# Stepwise mutation of an antibody Fv against a DUF2190 family protein

The target is a DUF2190 family protein from unclassified Ignavibacteria.

Target sequence: MSISNKTYQPVQLVTIKANEDLPAFRFVNYSGNLCQTETLALGVTEVDWKDGDYASVVTLGTIIVETDSAIDVGVPVTSSDQGKAMAASGTVPVNGVALDACSGAGFIRIKLVP

Starting Fv, numbered sequentially along each chain: VH: DVQLQESGPGLVKPSQSLSLTCSVTGYSITSGDRWNWIRQFPGNKLEWMGYIYYDGRIGYNPSLKNRVSITRDTSKNQFFLKLNSVTAEDTARYYCTRGYGWDEYWGQGTLVTVSA VL: DIVMTQSQKFMSTSVGDRVSITCKASQNIRNALAWYQQKPGQSPKLLIYSASTRHTGVPDRFTGSGSGTDFTLTINNMKSEDLADYFCQQYAQAPQTFGAGTKLELK

Computed backbone of the complex, before any changes:
């Protein structure tokens, strides 16, 4: 899975203490953990962080997020397990809207929703 | 048009298991979406019970996690609810639903009464 | 679990009235709130999502407002077909939870 040739534009970042290792491009919740399925995210990491770090999390703008399911352009996006992204279905938390498509596991740009 | 139909016994004895089937037509349960069980008690209170996603991923209401299981048979385009150790408080109308974006498709519901 | 409270179980109204149904969340859910309508003998239907966005086909007389913990569904120019049960539902965190419902009745 490659993220080459993808650019994104963070607008706002927030610092939060990591309560576990946080890999790059994953949804992070308001407790400093990776989001679980259908969890509202604080934002997305840009780099790896270790448990106990004061992590920088992108909370507004566009960002790359790792995916674990097929997602079409323009589809609302929610958290999957381990802070990955999947298409939102039904009344579930929406973390962003897809700017790229993917056929499964991969990386897409999303527009974060506030 | 997507249609969901609940089926199963209408009467279940306390301490036994409640088993229901949702039969889906007009859309494959493996093509996408979130497939749910929701029940409505006498007095109208609604409770979400759990889901199975198109890829088989499951999630349960924690208030029911030790009693509930949701499974599917993809060859029959059906998904199932099993609720163990039922009591009269499990008497409700049981709905299966499909979540798709902001659209929700509901079956007509089936009444299950738990009594001796 | 997030508790959703609809403090009025019944509301008496008349055709043409403006009706407001309230819903309170036990914690901040931002705008992750849906309103459902259930007519006798029918399954619930989604009316409003994201606190204020009307679902497709829902008449303008239905408006949703509020954010955080306090939410309101308003029906302007109430019609006889609007006599139903109305439920709020949060989807900010699992498990999704519903209010107990508000039944609209004729005076």
């Amino acid at each position: 899975m490659s993220i080459s040739n993808k650019t994104y534009q963070p607008v706002q970042l927030v610092t939060i203490k990591a309560n576990e290792d946080l890999p790059a491009f994953r949804f992070v919740n308001y407790s400093g953990n990776l989001c679980q399925t259908e969890t509202l995210a604080l934002g997305v990491t840009e780099v790896d962080w270790k448990d106990g770090d004061y992590a920088s999390v992108v909370t507004l703008g566009t960002i790359i997020v790792e995916t674990d399911s097929a997602i079409d352009v323009g589809v609302p996006v929610t958290s999957s397990d381990q802070g990955k992204a999947m298409a939102a279905s039904g009344t579930v938390p929406v973390n962003g809207v897809a700017l790229d498509a993917c056929s499964g596991a991969g990386f897409i740009r999303i527009k974060l929703v506030p | 048009d997507v249609q969901l139909q609940e089926s199963g016994p209408g009467l279940v004895k306390p301490s036994q298991s409640l088993s229901l089937t949702c039969s889906v037509t007009g859309y494959s349960i493996t093509s996408g979406d979130r497939w749910n069980w929701i029940r409505q008690f006498p007095g109208n209170k609604l409770e979400w019970m759990g889901y199975i996603y198109y890829d088989g991923r499951i999630g349960y209401n924690p208030s029911l996690k030790n009693r509930v299981s949701i499974t599917r048979d993809t060859s029959k385009n059906q998904f199932f609810l099993k609720l163990n150790s039922v009591t009269a408080e499990d008497t409700a109308r049981y709905y299966c639903t499909r979540g798709y974006g902001w659209d929700e498709y509901w079956g007509q519901g089936t009444l299950v009464t738990v009594s001796a | 679990d997030i508790v959703m409270t609809q403090s009025q179980k019944f509301m008496s109204t008349s055709v043409g009235d403006r009706v407001s149904i309230t819903c309170k969340a036990s914690q901040n859910i931002r705008n992750a709130l849906a309103w459902y309508q259930q007519k006798p003998g029918q399954s619930p239907k989604l009316l409003i999502y994201s606190a204020s966005t009307r679902h497709t086909g829902v008449p303008d007389r239905f408006t949703g407002s509020g954010s955080g913990t306090d939410f309101t569904l308003t029906i302007n120019n109430m019609k006889s077909e609007d006599l139903a049960d109305y439920f709020c539902q949060q989807y900010a965190q699992a498990p999704q939870t519903f209010g107990a419902g508000t039944k609209l009745e004729l005076k």

All structures and binding outcomes described here are computed predictions, not measurements.

1. The first step combines heavy-chain G99E with light-chain R30Q. Gly99, in CDR-H3, grazes target Ser89 and Gly90, while Arg30, in CDR-L1, hydrogen-bonds to target Tyr30. The modeled complex suggests that the pair greatly loosens binding, so the starting Fv remains the working design. The variant cannot be placed reliably on the target. A crowded glutamate or a lost hydrogen bond could be responsible.

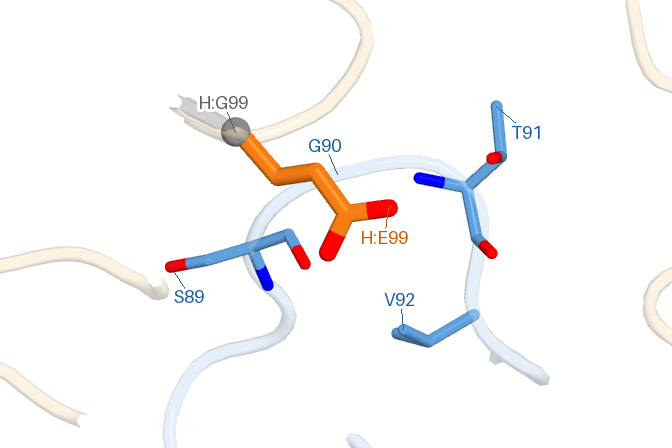
Heavy-chain G99E is overlaid on the earlier pose, with the old side chain gray, the new one orange, and target Ser89, Gly90, Thr91 and Val92 blue. Dashes in these pictures mark polar contacts in a single prediction; the text goes by what most predictions agree on, which may be fewer bonds.

2. Heavy-chain W102Y shrinks a CDR-H3 aromatic residue that rests against target Val94. Against the working design, it likely loses heavily on binding and is discarded. No dependable binding geometry emerges, perhaps because tyrosine cannot cover the surface that the broader indole does.

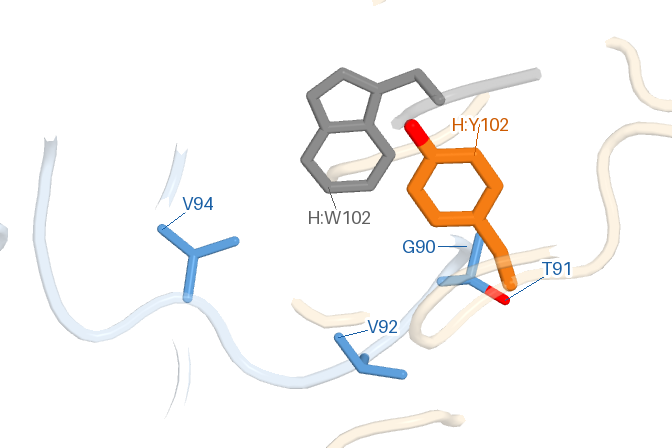
Heavy-chain W102Y is overlaid on the earlier pose near target Gly90, Thr91, Val92 and Val94.

3. Heavy-chain R57Y replaces a CDR-H2 arginine that forms a salt bridge with target Asp68 and a hydrogen bond with target Ser80. Given this mutation, the model would expect sharply diminished binding, and arginine stays. The new contacts are uncertain, but a neutral ring presumably cannot replace the charge pairing.

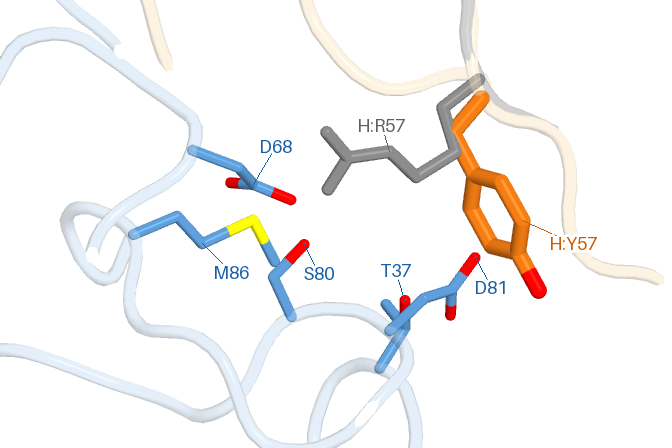
Heavy-chain R57Y is overlaid on the earlier pose near target Asp68 and Ser80.

4. Heavy-chain W102F substitutes a purely hydrocarbon ring for the tryptophan lying against target Val94. The modeling suggests much looser binding than in the working design, which is retained. The variant has no trustworthy placement. Since phenylalanine fares like tyrosine, the likely problem is the missing indole rather than the added hydroxyl of step 2.

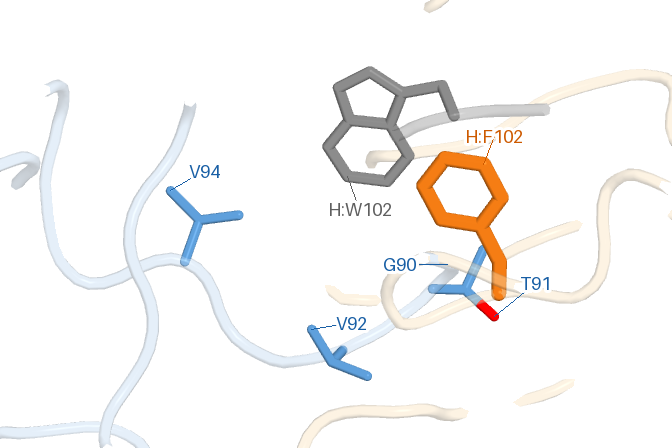
Heavy-chain W102F is superimposed on the earlier pose beside target Gly90, Thr91, Val92 and Val94.

5. Heavy-chain R57N puts a short amide in place of the arginine that reaches target Asp68 and Ser80. It likely loses to the working design on binding by a wide margin and is dropped. Its orientation on the target is unresolved. Polarity alone seems insufficient here, as both asparagine and tyrosine lack arginine's charge and flexible reach.

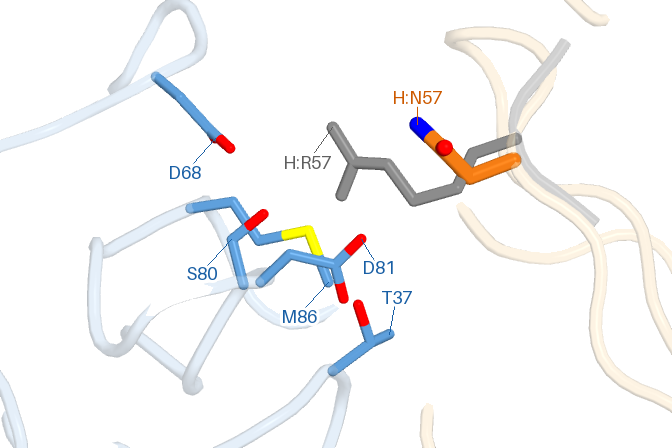
Heavy-chain R57N is superimposed on the earlier pose beside target Asp68 and Ser80.

6. Heavy-chain R34Q alters a CDR-H1 arginine that lies against target Glu38 and Val92 and forms a salt bridge with the glutamate. The model would expect greatly diminished binding, so the working design stands. No reliable complex is obtained, plausibly because glutamine leaves the target's carboxylate without its countercharge.

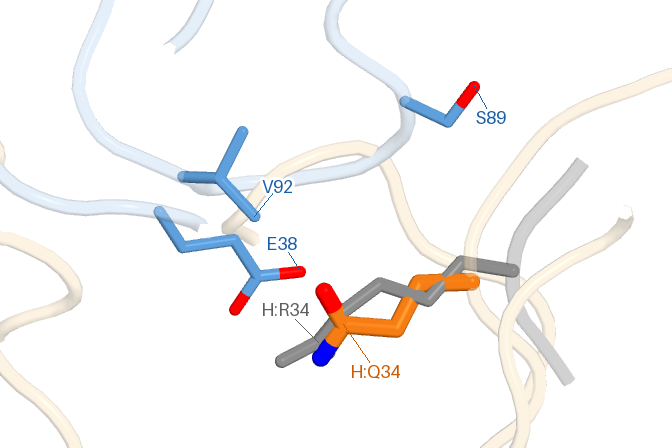
Heavy-chain R34Q is overlaid on the earlier pose near target Glu38, Ser89 and Val92.

7. This step joins heavy-chain G101Q + light-chain A92L. Gly101, in CDR-H3, shares a backbone hydrogen bond with target Gly90, and Ala92, in CDR-L3, only brushes target Leu40 and Pro93. The modeling suggests that the pair loosens binding severely, and it is rejected. The new contacts cannot be assigned. A side chain replacing glycine might obstruct the close approach of the backbones, although this step alone cannot separate the mutations.

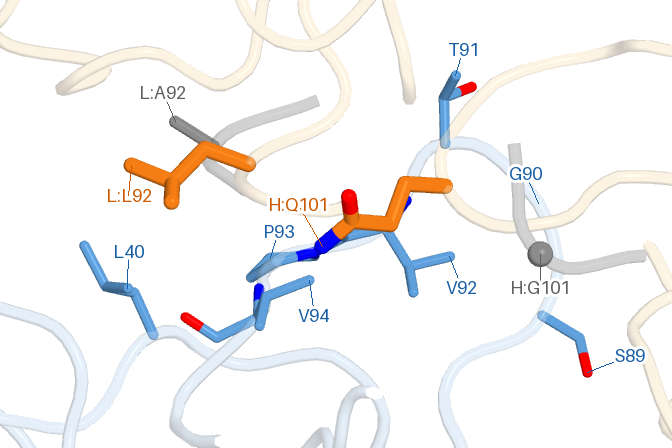
Heavy-chain G101Q and light-chain A92L are overlaid on the earlier pose near target Leu40, Gly90 and Pro93.

8. Light-chain A92L is now made alone, enlarging the alanine that skims target Leu40 and Pro93. Against the working design, it likely wins on binding and is carried forward. The leucine settles against target Leu40, apparently supplying hydrophobic contact that a methyl group is too short to make. This points to heavy-chain G101Q as the damaging mutation in step 7.

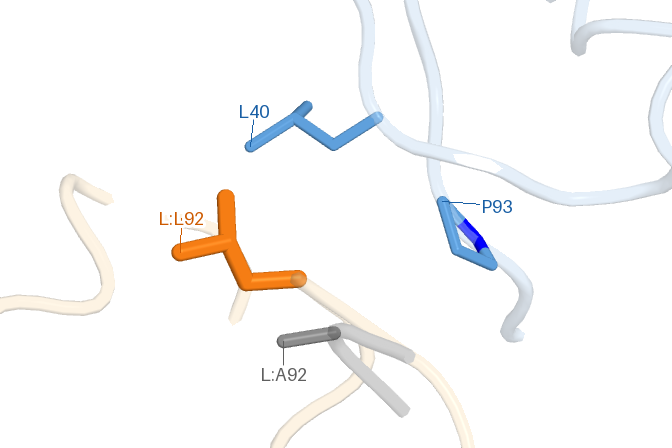
Light-chain A92L is shown with target Leu40 and Pro93.

9. Heavy-chain W102Y is repeated in the new working design, where the tryptophan leans on target Pro76. The model would expect strongly diminished binding, and tryptophan is kept. The variant again lacks a credible placement. The preference for tryptophan survives a change in its modeled partner, so its overall size and shape may matter more than any particular contact.

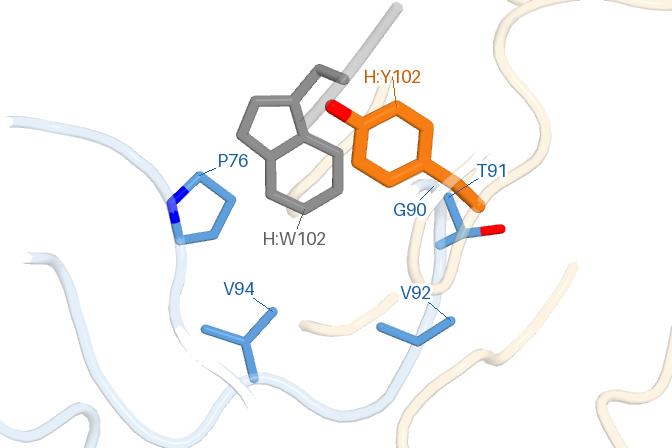
Heavy-chain W102Y is superimposed on the earlier pose beside target Pro76, Gly90, Thr91 and Val94.

10. Heavy-chain G99N + light-chain A32L enlarges two small residues. The Gly99 backbone now hydrogen-bonds to target Ser89, whereas Ala32, in CDR-L1, has no consistent partner. The modeled complex suggests that the pair tightens binding, and both mutations enter the working design. Heavy-chain Asn99 fits against target Ser89 and Gly90, and light-chain Leu32 against target Pro93. Elsewhere, light-chain Arg30 gains contact with target Leu40, and light-chain Gln96 hydrogen-bonds to the backbone of target Thr91. Heavy-chain Arg34 loses its packing against target Glu38 and Val92, and heavy-chain Arg57 its hydrogen bond to target Thr37. Both new side chains plausibly fill unused space, but neither can be credited separately.

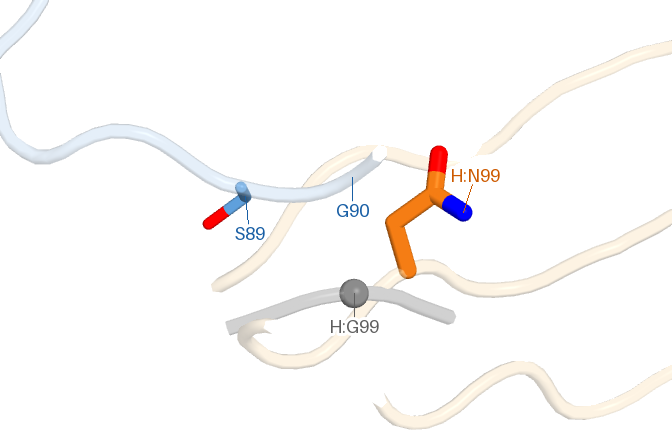
Heavy-chain G99N is shown with target Ser89 and Gly90.

11. Light-chain A94P changes a CDR-L3 alanine that makes no lasting contact with the target. It likely beats the working design on binding and is adopted. The proline ring meets target Glu38, and light-chain Gln96 moves its hydrogen bond from the target Thr91 backbone to that glutamate. Heavy-chain Tyr54 also gains a hydrogen bond to the backbone of target Ala70. The benefit may come from added packing, a stiffer loop, or both.

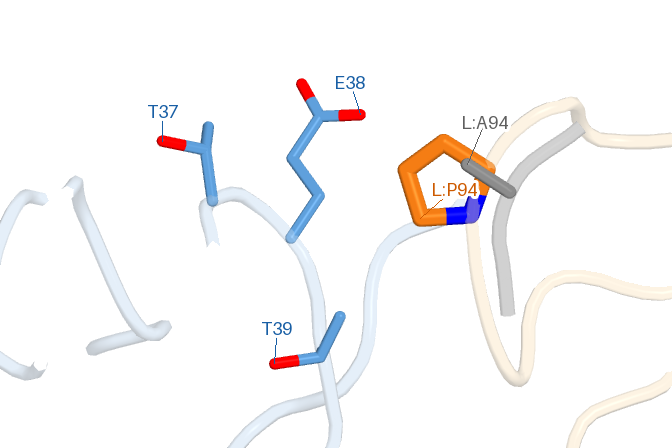
Light-chain A94P is shown with target Thr37, Glu38 and Thr39.

12. Heavy-chain Y51V removes a CDR-H2 ring that lies against target Glu38. Given this mutation, the model would expect diminished binding, so tyrosine stays. Valine makes no persistent target contact, and light-chain Gln96 switches from target Glu38 back to the Thr91 backbone. Heavy-chain Asn99 and Gly101 gain backbone hydrogen bonds to target Ser89, but these apparently do not offset the losses around the glutamate.

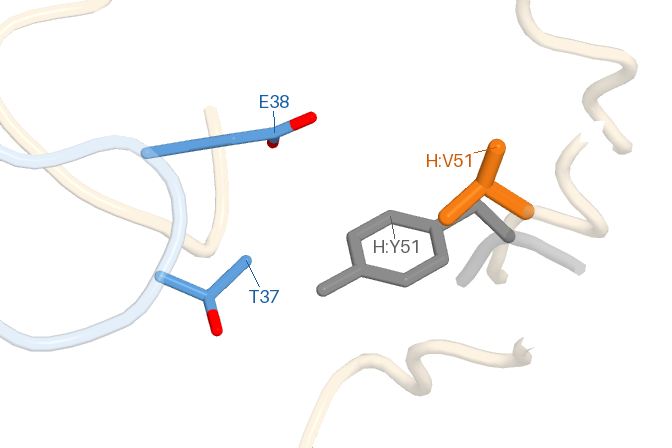
Heavy-chain Y51V is shown with target Thr37 and Glu38.

13. Heavy-chain W102A truncates the tryptophan, which now rests on target Gly90 and Thr91. The modeled complex suggests far looser binding, and the working design is unchanged. Alanine does not engage the target consistently. Together with the tyrosine and phenylalanine variants, this implies that the position needs the full indole.

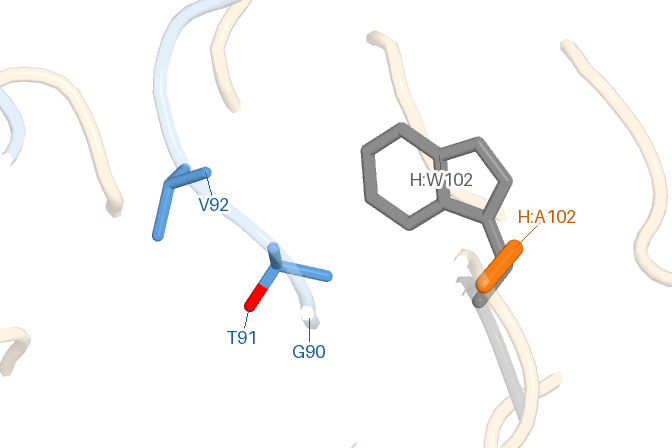
Heavy-chain W102A is shown with target Gly90, Thr91 and Val92.

14. Heavy-chain E104R + light-chain L92Q changes a CDR-H3 glutamate that now only grazes target Thr91, along with the leucine seated against target Leu40. Against the working design, the pair likely loses badly on binding and is set aside. The complex is too uncertain to yield contacts. The cause could be the charge reversal, the polar amide facing a hydrophobic partner, or both.

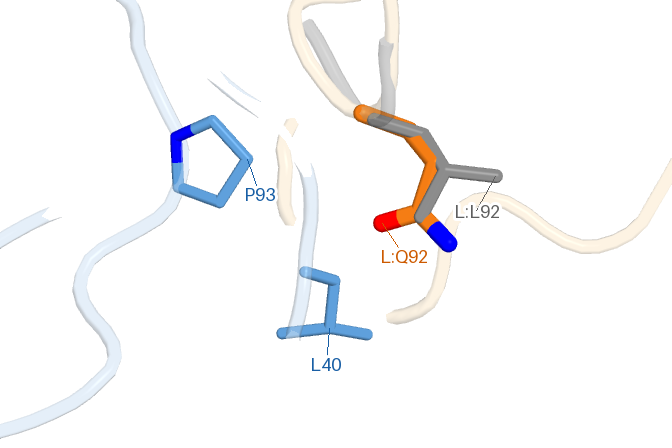
Light-chain L92Q is overlaid on the earlier pose near target Leu40 and Pro93.

15. Heavy-chain Y51H + light-chain Q96Y alters the surroundings of target Glu38, which Tyr51 flanks and Gln96, in CDR-L3, hydrogen-bonds. The model would expect greatly diminished binding, and neither mutation is kept. Light-chain Tyr96 preserves the hydrogen bond, but heavy-chain His51 scarcely reaches the glutamate, and heavy-chain Arg34 loses contact with target Ser89. Reduced packing at position 51 would agree with step 12, although the bulk of the new tyrosine may also contribute.

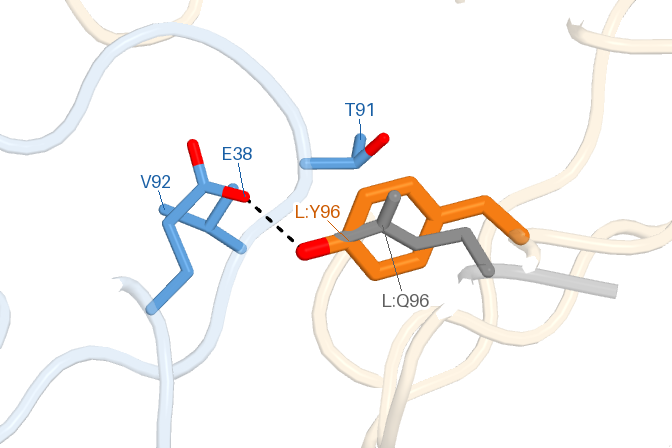
Light-chain Q96Y is shown with target Glu38, Thr91 and Val92.

The best design is the one reached in step 11, carrying heavy-chain G99N and light-chain A32L+A92L+A94P. It is predicted to bind far better than the starting Fv, and its interface is modeled with confidence.

Final sequence: VH: DVQLQESGPGLVKPSQSLSLTCSVTGYSITSGDRWNWIRQFPGNKLEWMGYIYYDGRIGYNPSLKNRVSITRDTSKNQFFLKLNSVTAEDTARYYCTRNYGWDEYWGQGTLVTVSA VL: DIVMTQSQKFMSTSVGDRVSITCKASQNIRNLLAWYQQKPGQSPKLLIYSASTRHTGVPDRFTGSGSGTDFTLTINNMKSEDLADYFCQQYLQPPQTFGAGTKLELK

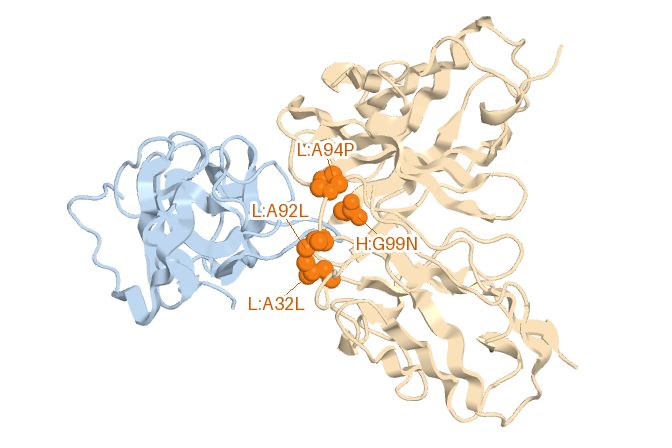
The final complex is shown with the target pale blue, the Fv pale orange, and the side chains that differ from the start as orange spheres.

The predictions favor a binder that meets the target's acidic residues with arginines, heavy-chain Arg34 at target Glu38 and heavy-chain Arg57 at target Asp68. They also favor surrounding target Glu38 with packing from heavy-chain Tyr51 and light-chain Pro94, accompanied by hydrogen bonds from heavy-chain Tyr53 and light-chain Gln96. Along the target loop from Ser89 to Val92, the preferred heavy-chain residues are the large Trp102 and, by inference, the minimal Gly101. The hydrophobic patch at target Leu40 and Pro93 suits leucine at light-chain position 92. Light-chain Leu32 on that patch and heavy-chain Asn99 on the loop are supported only as a pair.

The predictions disfavor neutral replacements for either heavy-chain arginine, smaller side chains at heavy-chain positions 51 and 102, and probably added bulk at heavy-chain position 101. The charge-altering pairs of steps 1 and 14 are also best avoided, although their individual effects are unresolved. Every predicted gain comes from enlarging small residues with little side-chain contact while keeping the charged and aromatic anchors in place.